# Designing a nanobody against ribosomal protein L13

The target was 50S ribosomal protein L13 from a Candidatus Woesearchaeota archaeon.

Target sequence: MIINGENLILGRLANYVAKAALLGEEIKIVNCEKVVVTGNKANIIGDYKHRIERGHNVAGPFYARQPDKLLRRAIRGMLPYKVARGRDAYSRIFCYNQIPDALKNADLETVDMLNINRNKAGKFVTLRTVCKEIGDYGR

Starting nanobody, numbered sequentially rather than by an antibody scheme: QVQLVESGGGLVQAGGSLRLSCAASGSISSFILMGWYRQAPGKQRELVAAIFEDGSTMYADSVKGRFTLSRDNAKNTVYLQMNSLKPEDTAVYYCNVMDDYEYWGQGTQVTVSS

Folding the sequences together gives this model.
């Protein structure tokens, strides 16, 4: 299964992917930088900066500040990682910024119920913008 | 430890219906997921349908609109209502339950004759 992440809501996308992977699906998400977080931009950016500042020993400052890695981390948080089935599910999940050349001709699935366009009045920010503000992504 | 008892399989004509049951010894509302997989002769085991703790469901594309998964927490049982059955639905159907461990039923045969 190859999902176009563009305009999909981060938390809902992560939950959907975690469930499908637990059931045995191999899942690739492309355009991870175009995944969105709902809410006020300043609050969202502040929350991410606070998480980074809590002294968690994240290897390298750039890994936690890339859209594909933020999405993959959100998915991990929704898996039962204590058990083997949860870890095996995580190994079937692949996240990419943009569309890799190997996937450019693939049929991309949309999951309309996860799309921000179904949120009539919601504010949102892309993971590209989040990672630009908390790190150096896209410069 | 969870024990699973499957029932409801059998032989049915194409276009017919069957209802599979999977009764668990533990509370099904506390499981991460419950569902059904199937395996036809010479084929790999495949997902049919699953229900998660939050009540959300996922179905294989080949069964969407024909099969309905439901649960009865009072009876610790999950049901698979199979309508508009096709010969391609012929397989052994296995109940699957997960919490801190993964559990499988013994399988129940479903045969759809043309």

All structures and effects described here were computed, and none was confirmed by experiment.

## CDR1, CDR2 and the base of CDR3

The first variant combined I32L, L33I and F52V, and it appeared highly detrimental to predicted binding. In the starting design, which served as the template, the binder's Ile32 in CDR1 rested against the target's Pro80. Leu33 touched the target's Leu22, Leu23 and Arg85, while Phe52 in CDR2 covered Lys19 and Leu23. All three replacements were hydrophobic too, which suggested that shape mattered here, but the variant could not be placed reliably enough to read its contacts.

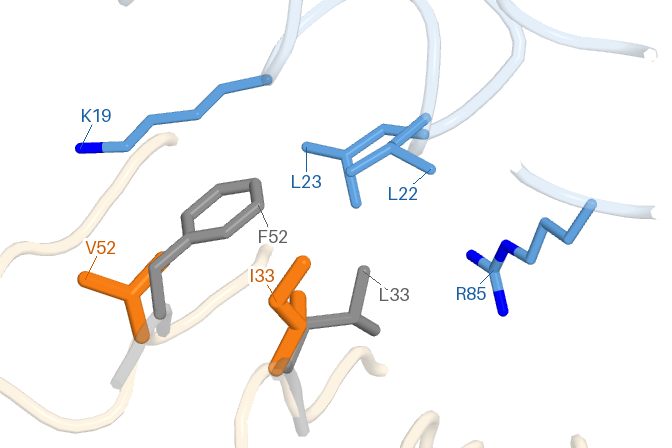
L33I and F52V near the target's Lys19, Leu22, Leu23 and Arg85, with old side chains in gray, new ones in orange and target residues in blue. The close-ups each come from a single predicted structure, whose polar contacts are dashed; the text goes by what most predictions agree on, which may be fewer bonds.

Next came L33I, F52H and N96T. Relative to the template, predicted affinity fell sharply. The binder's Asn96, at the base of CDR3, had hydrogen-bonded to the target's Arg85, and threonine might not have reached as far. Histidine also offered the target's Leu23 a more polar ring than phenylalanine had. With no dependable pose, neither explanation could be checked.

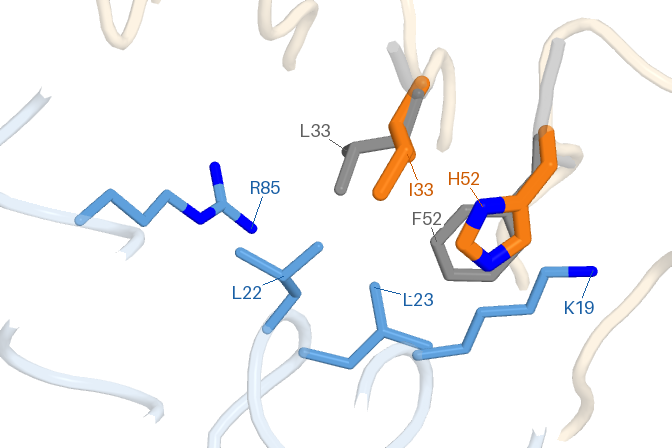
F52H and L33I beside the target's Lys19, Leu22, Leu23 and Arg85.

The computed verdict on I32T, D54T and M98L was greatly reduced binding. The binder's Asp54 in CDR2 had formed a salt bridge with the target's Lys19, which neutral threonine could not reproduce. Met98 in CDR3 had lain against the target's Val83 and Arg85, and Thr32 offered Pro80 less nonpolar surface than isoleucine. Any of these changes could have left the docking as uncertain as it was.

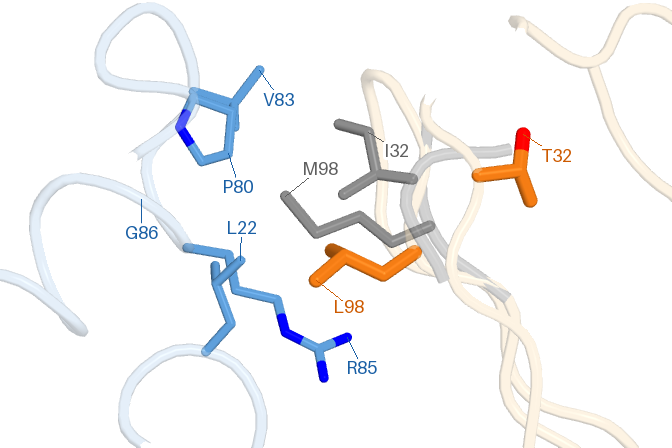
M98L and I32T with the target's Leu22, Pro80, Val83 and Arg85.

M58V, made alone, appeared very harmful to modelled binding. The long side chain of the binder's Met58 in CDR2 had stretched across the target's Tyr16, Lys19, Ala20 and Leu23. Valine probably could not span that patch from where this template held it, and no convincing arrangement of the complex emerged.

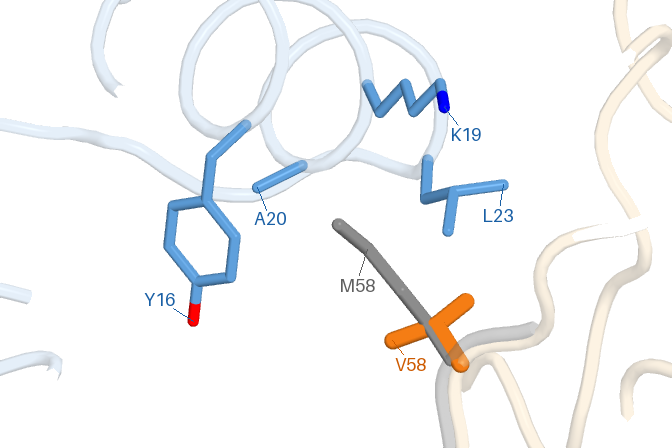
M58V facing the target's Tyr16, Lys19, Ala20 and Leu23.

With I32T, L33V and N96I, expected affinity dropped far below the template's. Both CDR1 side chains became smaller, leaving less to meet the target's Pro80, Leu22 and Leu23. Isoleucine at 96 could not make asparagine's side-chain hydrogen bond to the target's Arg85. These were plausible costs, though the binder's position was too unclear to tell them apart.

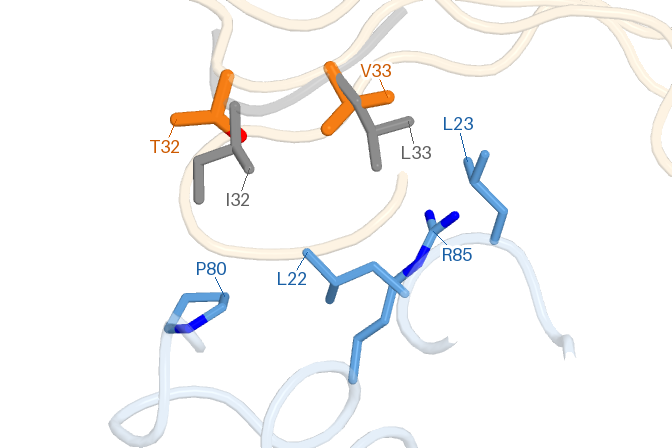
L33V and I32T near the target's Leu22, Leu23, Pro80 and Arg85.

For I32K on its own, the prediction was much weaker binding. A compact hydrophobic residue next to the target's Pro80 gave way to a long, charged one. In this template the lysine may have had no polar partner within easy reach, but there was no trustworthy structure to show it.

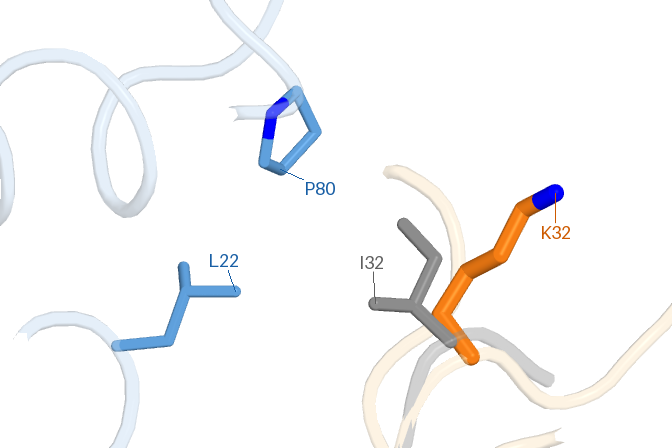
I32K alongside the target's Leu22 and Pro80.

I32L, L33P and F52Y together appeared strongly unfavorable to predicted binding. Proline restricts the backbone and could have bent CDR1, besides removing the leucine that had met the target's Leu22, Leu23 and Arg85. Tyrosine added a hydroxyl to the ring that had covered Lys19 and Leu23. The modelling did not settle on a complex, so the cause stayed open.

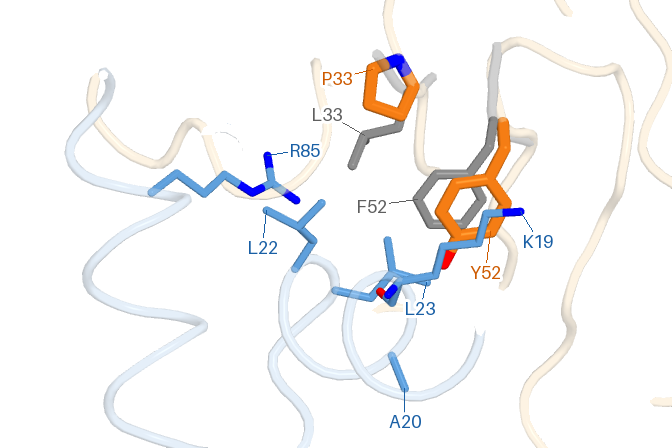
F52Y and L33P with the target's Lys19, Leu22, Leu23 and Arg85.

The following variant carried F52L, D54S and N96D, and its computed affinity was far lower than the template's. Serine gave up the charge that had paired the binder's Asp54 with the target's Lys19, and leucine removed the neighboring aromatic ring. Aspartate at 96 might in principle have suited the target's Arg85, but no reliable pose showed such a pairing.

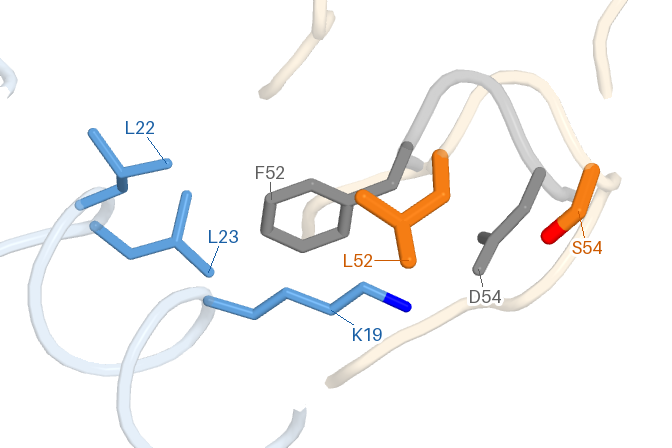
F52L and D54S near the target's Lys19, Leu22 and Leu23.

The modelled verdict on A50Y, S56E and D100W was a large loss of binding. The binder's small Ala50 had sat against the target's Leu23, where tyrosine may not have fitted. Ser56 had hydrogen-bonded to the target's Lys19, and Asp100 in CDR3 had only grazed Val83. Every replacement was larger, so crowding was a reasonable guess, though the new contacts remained unresolved.

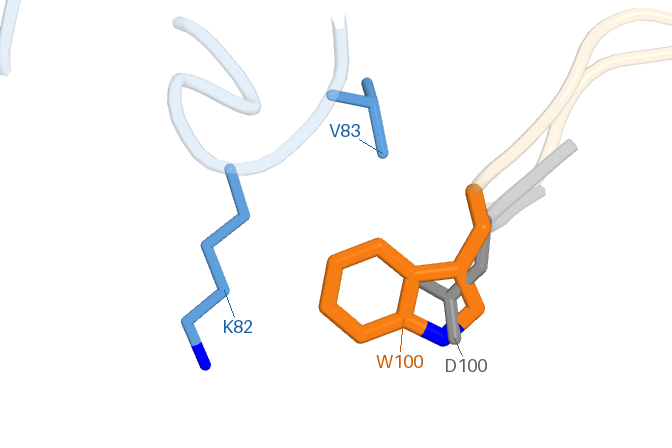
D100W next to the target's Lys82 and Val83.

I32K, F52M and M58V in combination appeared beneficial to predicted binding, and this variant became the template. The nanobody shifted on the target. Its Lys32 lay along the target's Leu79 and Pro80 and hydrogen-bonded to the backbone of Gly77. Met52 met Leu22, where phenylalanine had met Lys19 and Leu23, and Val58 kept the Lys19 and Leu23 contacts of the old methionine.

The shift reached other binder residues too. In the framework, Tyr37 traded its hydrogen bond to the backbone of the target's Leu23 for contact with Arg85, and Leu47 gained Leu22. Leu33 lost touch with Leu23 and Arg85, while the binder's Arg45 came close to the like-charged Arg85. I32K and M58V had each been predicted to do great harm alone, so their value evidently depended on the surrounding residues.

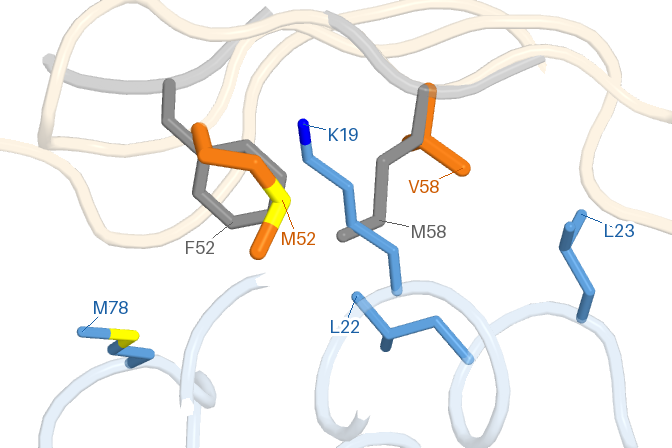
M58V and F52M with the target's Lys19, Leu22, Leu23 and Met78, the earlier binder overlaid on this variant's pose.

## CDR3 and the CDR2 face

E102I was made in the new template, and it lowered predicted affinity steeply. The binder's Glu102 in CDR3 had rested against the target's Val83, seemingly a good neighbor for isoleucine. However, the target's Arg85 was close by and had formed a salt bridge with this glutamate in the starting design. Losing the negative charge may have mattered, although the variant's placement was too doubtful to confirm that.

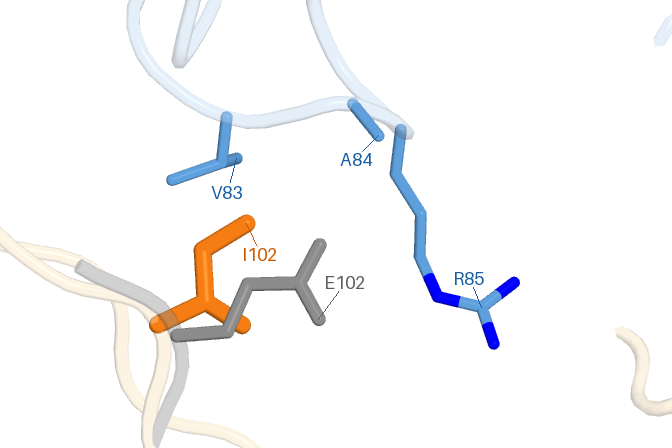
E102I beside the target's Val83, Ala84 and Arg85.

The computed verdict on M52F was severely reduced binding. This mutation restored the original phenylalanine while keeping Lys32 and Val58, and the well-defined complex disappeared. It showed that the modelled gain depended on Met52 in this background. Flexible methionine presumably fitted against the target's Leu22 in a way that a rigid ring could not.

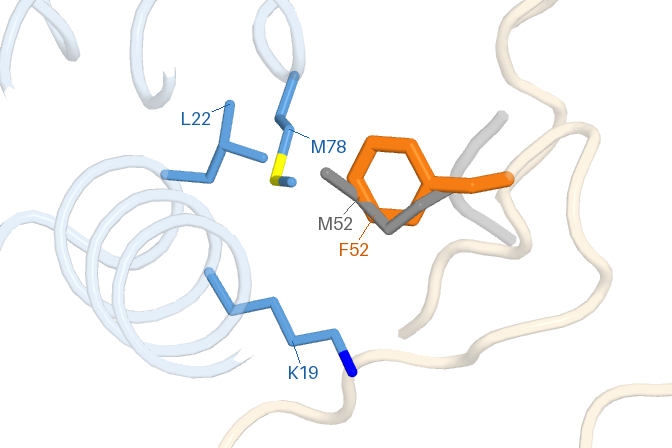
M52F near the target's Lys19, Leu22 and Met78.

S29A, V58A and Y101K appeared very damaging to expected binding. The binder's Ser29 in CDR1 had made no consistent contact, and Tyr101 in CDR3 had only brushed the target's Val83. Val58 had touched the target's Lys19 and Leu23, so shrinking it was the obvious suspect, though Lys101 also added positive charge near a basic surface. No clear pose was available to separate these effects.

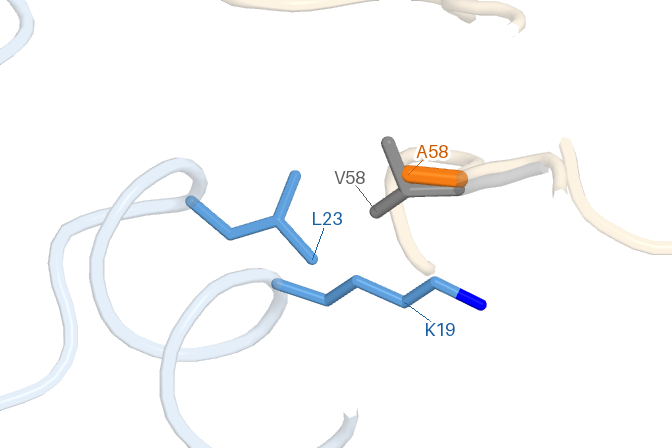
V58A facing the target's Lys19 and Leu23.

## The edges of the interface

Another variant brought together L33Y, Y59F and E102A. Its predicted affinity was far below the template's. Tyrosine may have been too bulky where the binder's Leu33 had met the target's Leu22, and alanine removed both the charge and most of the side chain of Glu102. Tyr59 in CDR2, which had made only glancing contact with the target's Leu23, lost its hydroxyl. How the variant docked remained uncertain.

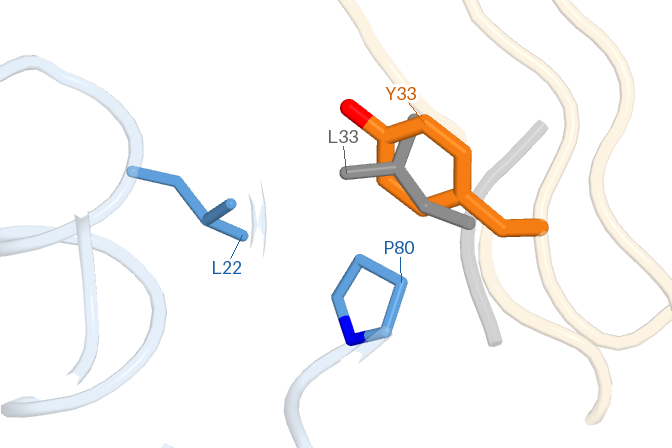
L33Y with the target's Leu22 and Pro80.

For S56K, Y59F and E102W, the modelled verdict was much poorer binding. The binder's Ser56 had been hydrogen-bonding to the target's Asn15 and Lys19, so lysine there would have put one positive charge beside another. Tryptophan at 102 replaced the acid near the target's Val83 and Arg85 with a large ring. Both were plausible liabilities, but no credible complex emerged and neither was tested alone.

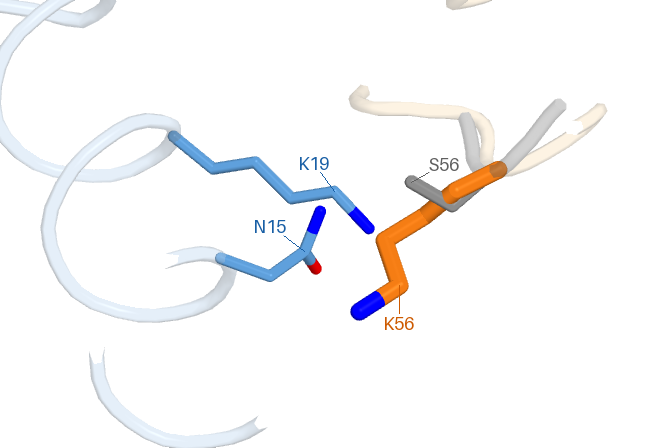
S56K next to the target's Asn15 and Lys19.

L33T appeared beneficial to predicted binding and was carried forward. The binder's Leu33 had touched the target's Leu22, whereas the shorter threonine sat against Pro80. The binder's Arg45 was also no longer close to the target's Arg85. The smaller side chain may have let the nanobody settle in a way that eased this repulsion.

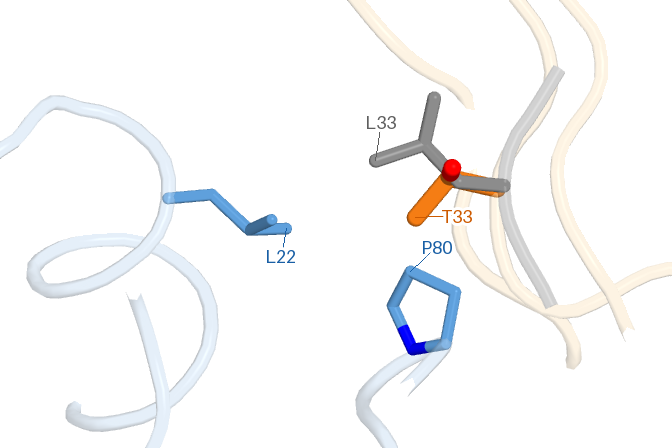
L33T with the target's Leu22 and Pro80.

## The whole interface

That variant was the best overall, carrying I32K, L33T, F52M and M58V. Its interface was modelled with confidence, and its predicted binding was far better than the starting design's.

Final sequence: QVQLVESGGGLVQAGGSLRLSCAASGSISSFKTMGWYRQAPGKQRELVAAIMEDGSTVYADSVKGRFTLSRDNAKNTVYLQMNSLKPEDTAVYYCNVMDDYEYWGQGTQVTVSS

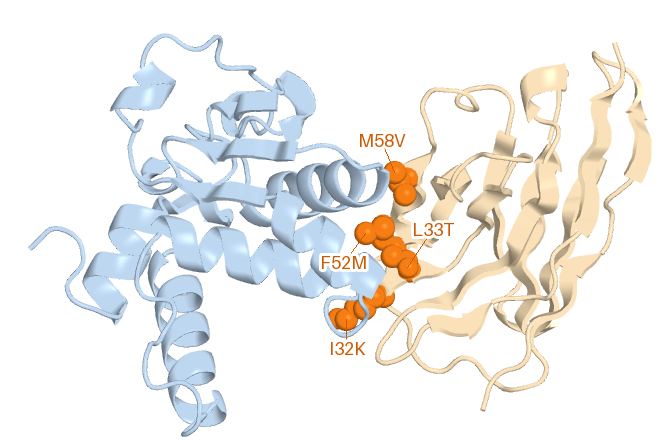
The final complex, with the target in pale blue, the binder in pale orange and the side chains that differ from the start as orange spheres.

## What this target wants from a binder

Along the target's helix from Asn15 to Leu23, the predictions favored modest hydrophobic side chains bordered by polar ones. The binder's Met52, Val58 and Leu47 together covered Leu22, Leu23 and the side chain of Lys19. Asp54 and Ser56 hydrogen-bonded to Asn15, while Ser56 and the backbone of Thr57 did the same with Lys19.

Around the target's Pro80, they favored a long residue with a polar tip at binder position 32 and a small one at 33. Lys32 reached the backbone of Gly77, and Thr33 tucked against the proline.

On the basic stretch from the target's Lys82 to Arg85, the preferred model paired acids with nonpolar cover. The binder's Asp100 formed a salt bridge with Lys82, and Glu102 formed one with Arg85. Met98 lay across Pro80, Val83 and Arg85, with Tyr37 and Trp104 also against the arginine.

The predictions argued against replacing Glu102 with a hydrophobic residue or restoring Phe52 alongside Lys32 and Val58. More tentatively, since these changes came in groups, they disfavored bulky rings at 33 and 50, lysine at 56, alanine at 58 and the loss of Asp54. They also favored treating positions 32, 52 and 58 as a set, because mutations that were computed to hurt alone belonged to the best design in combination.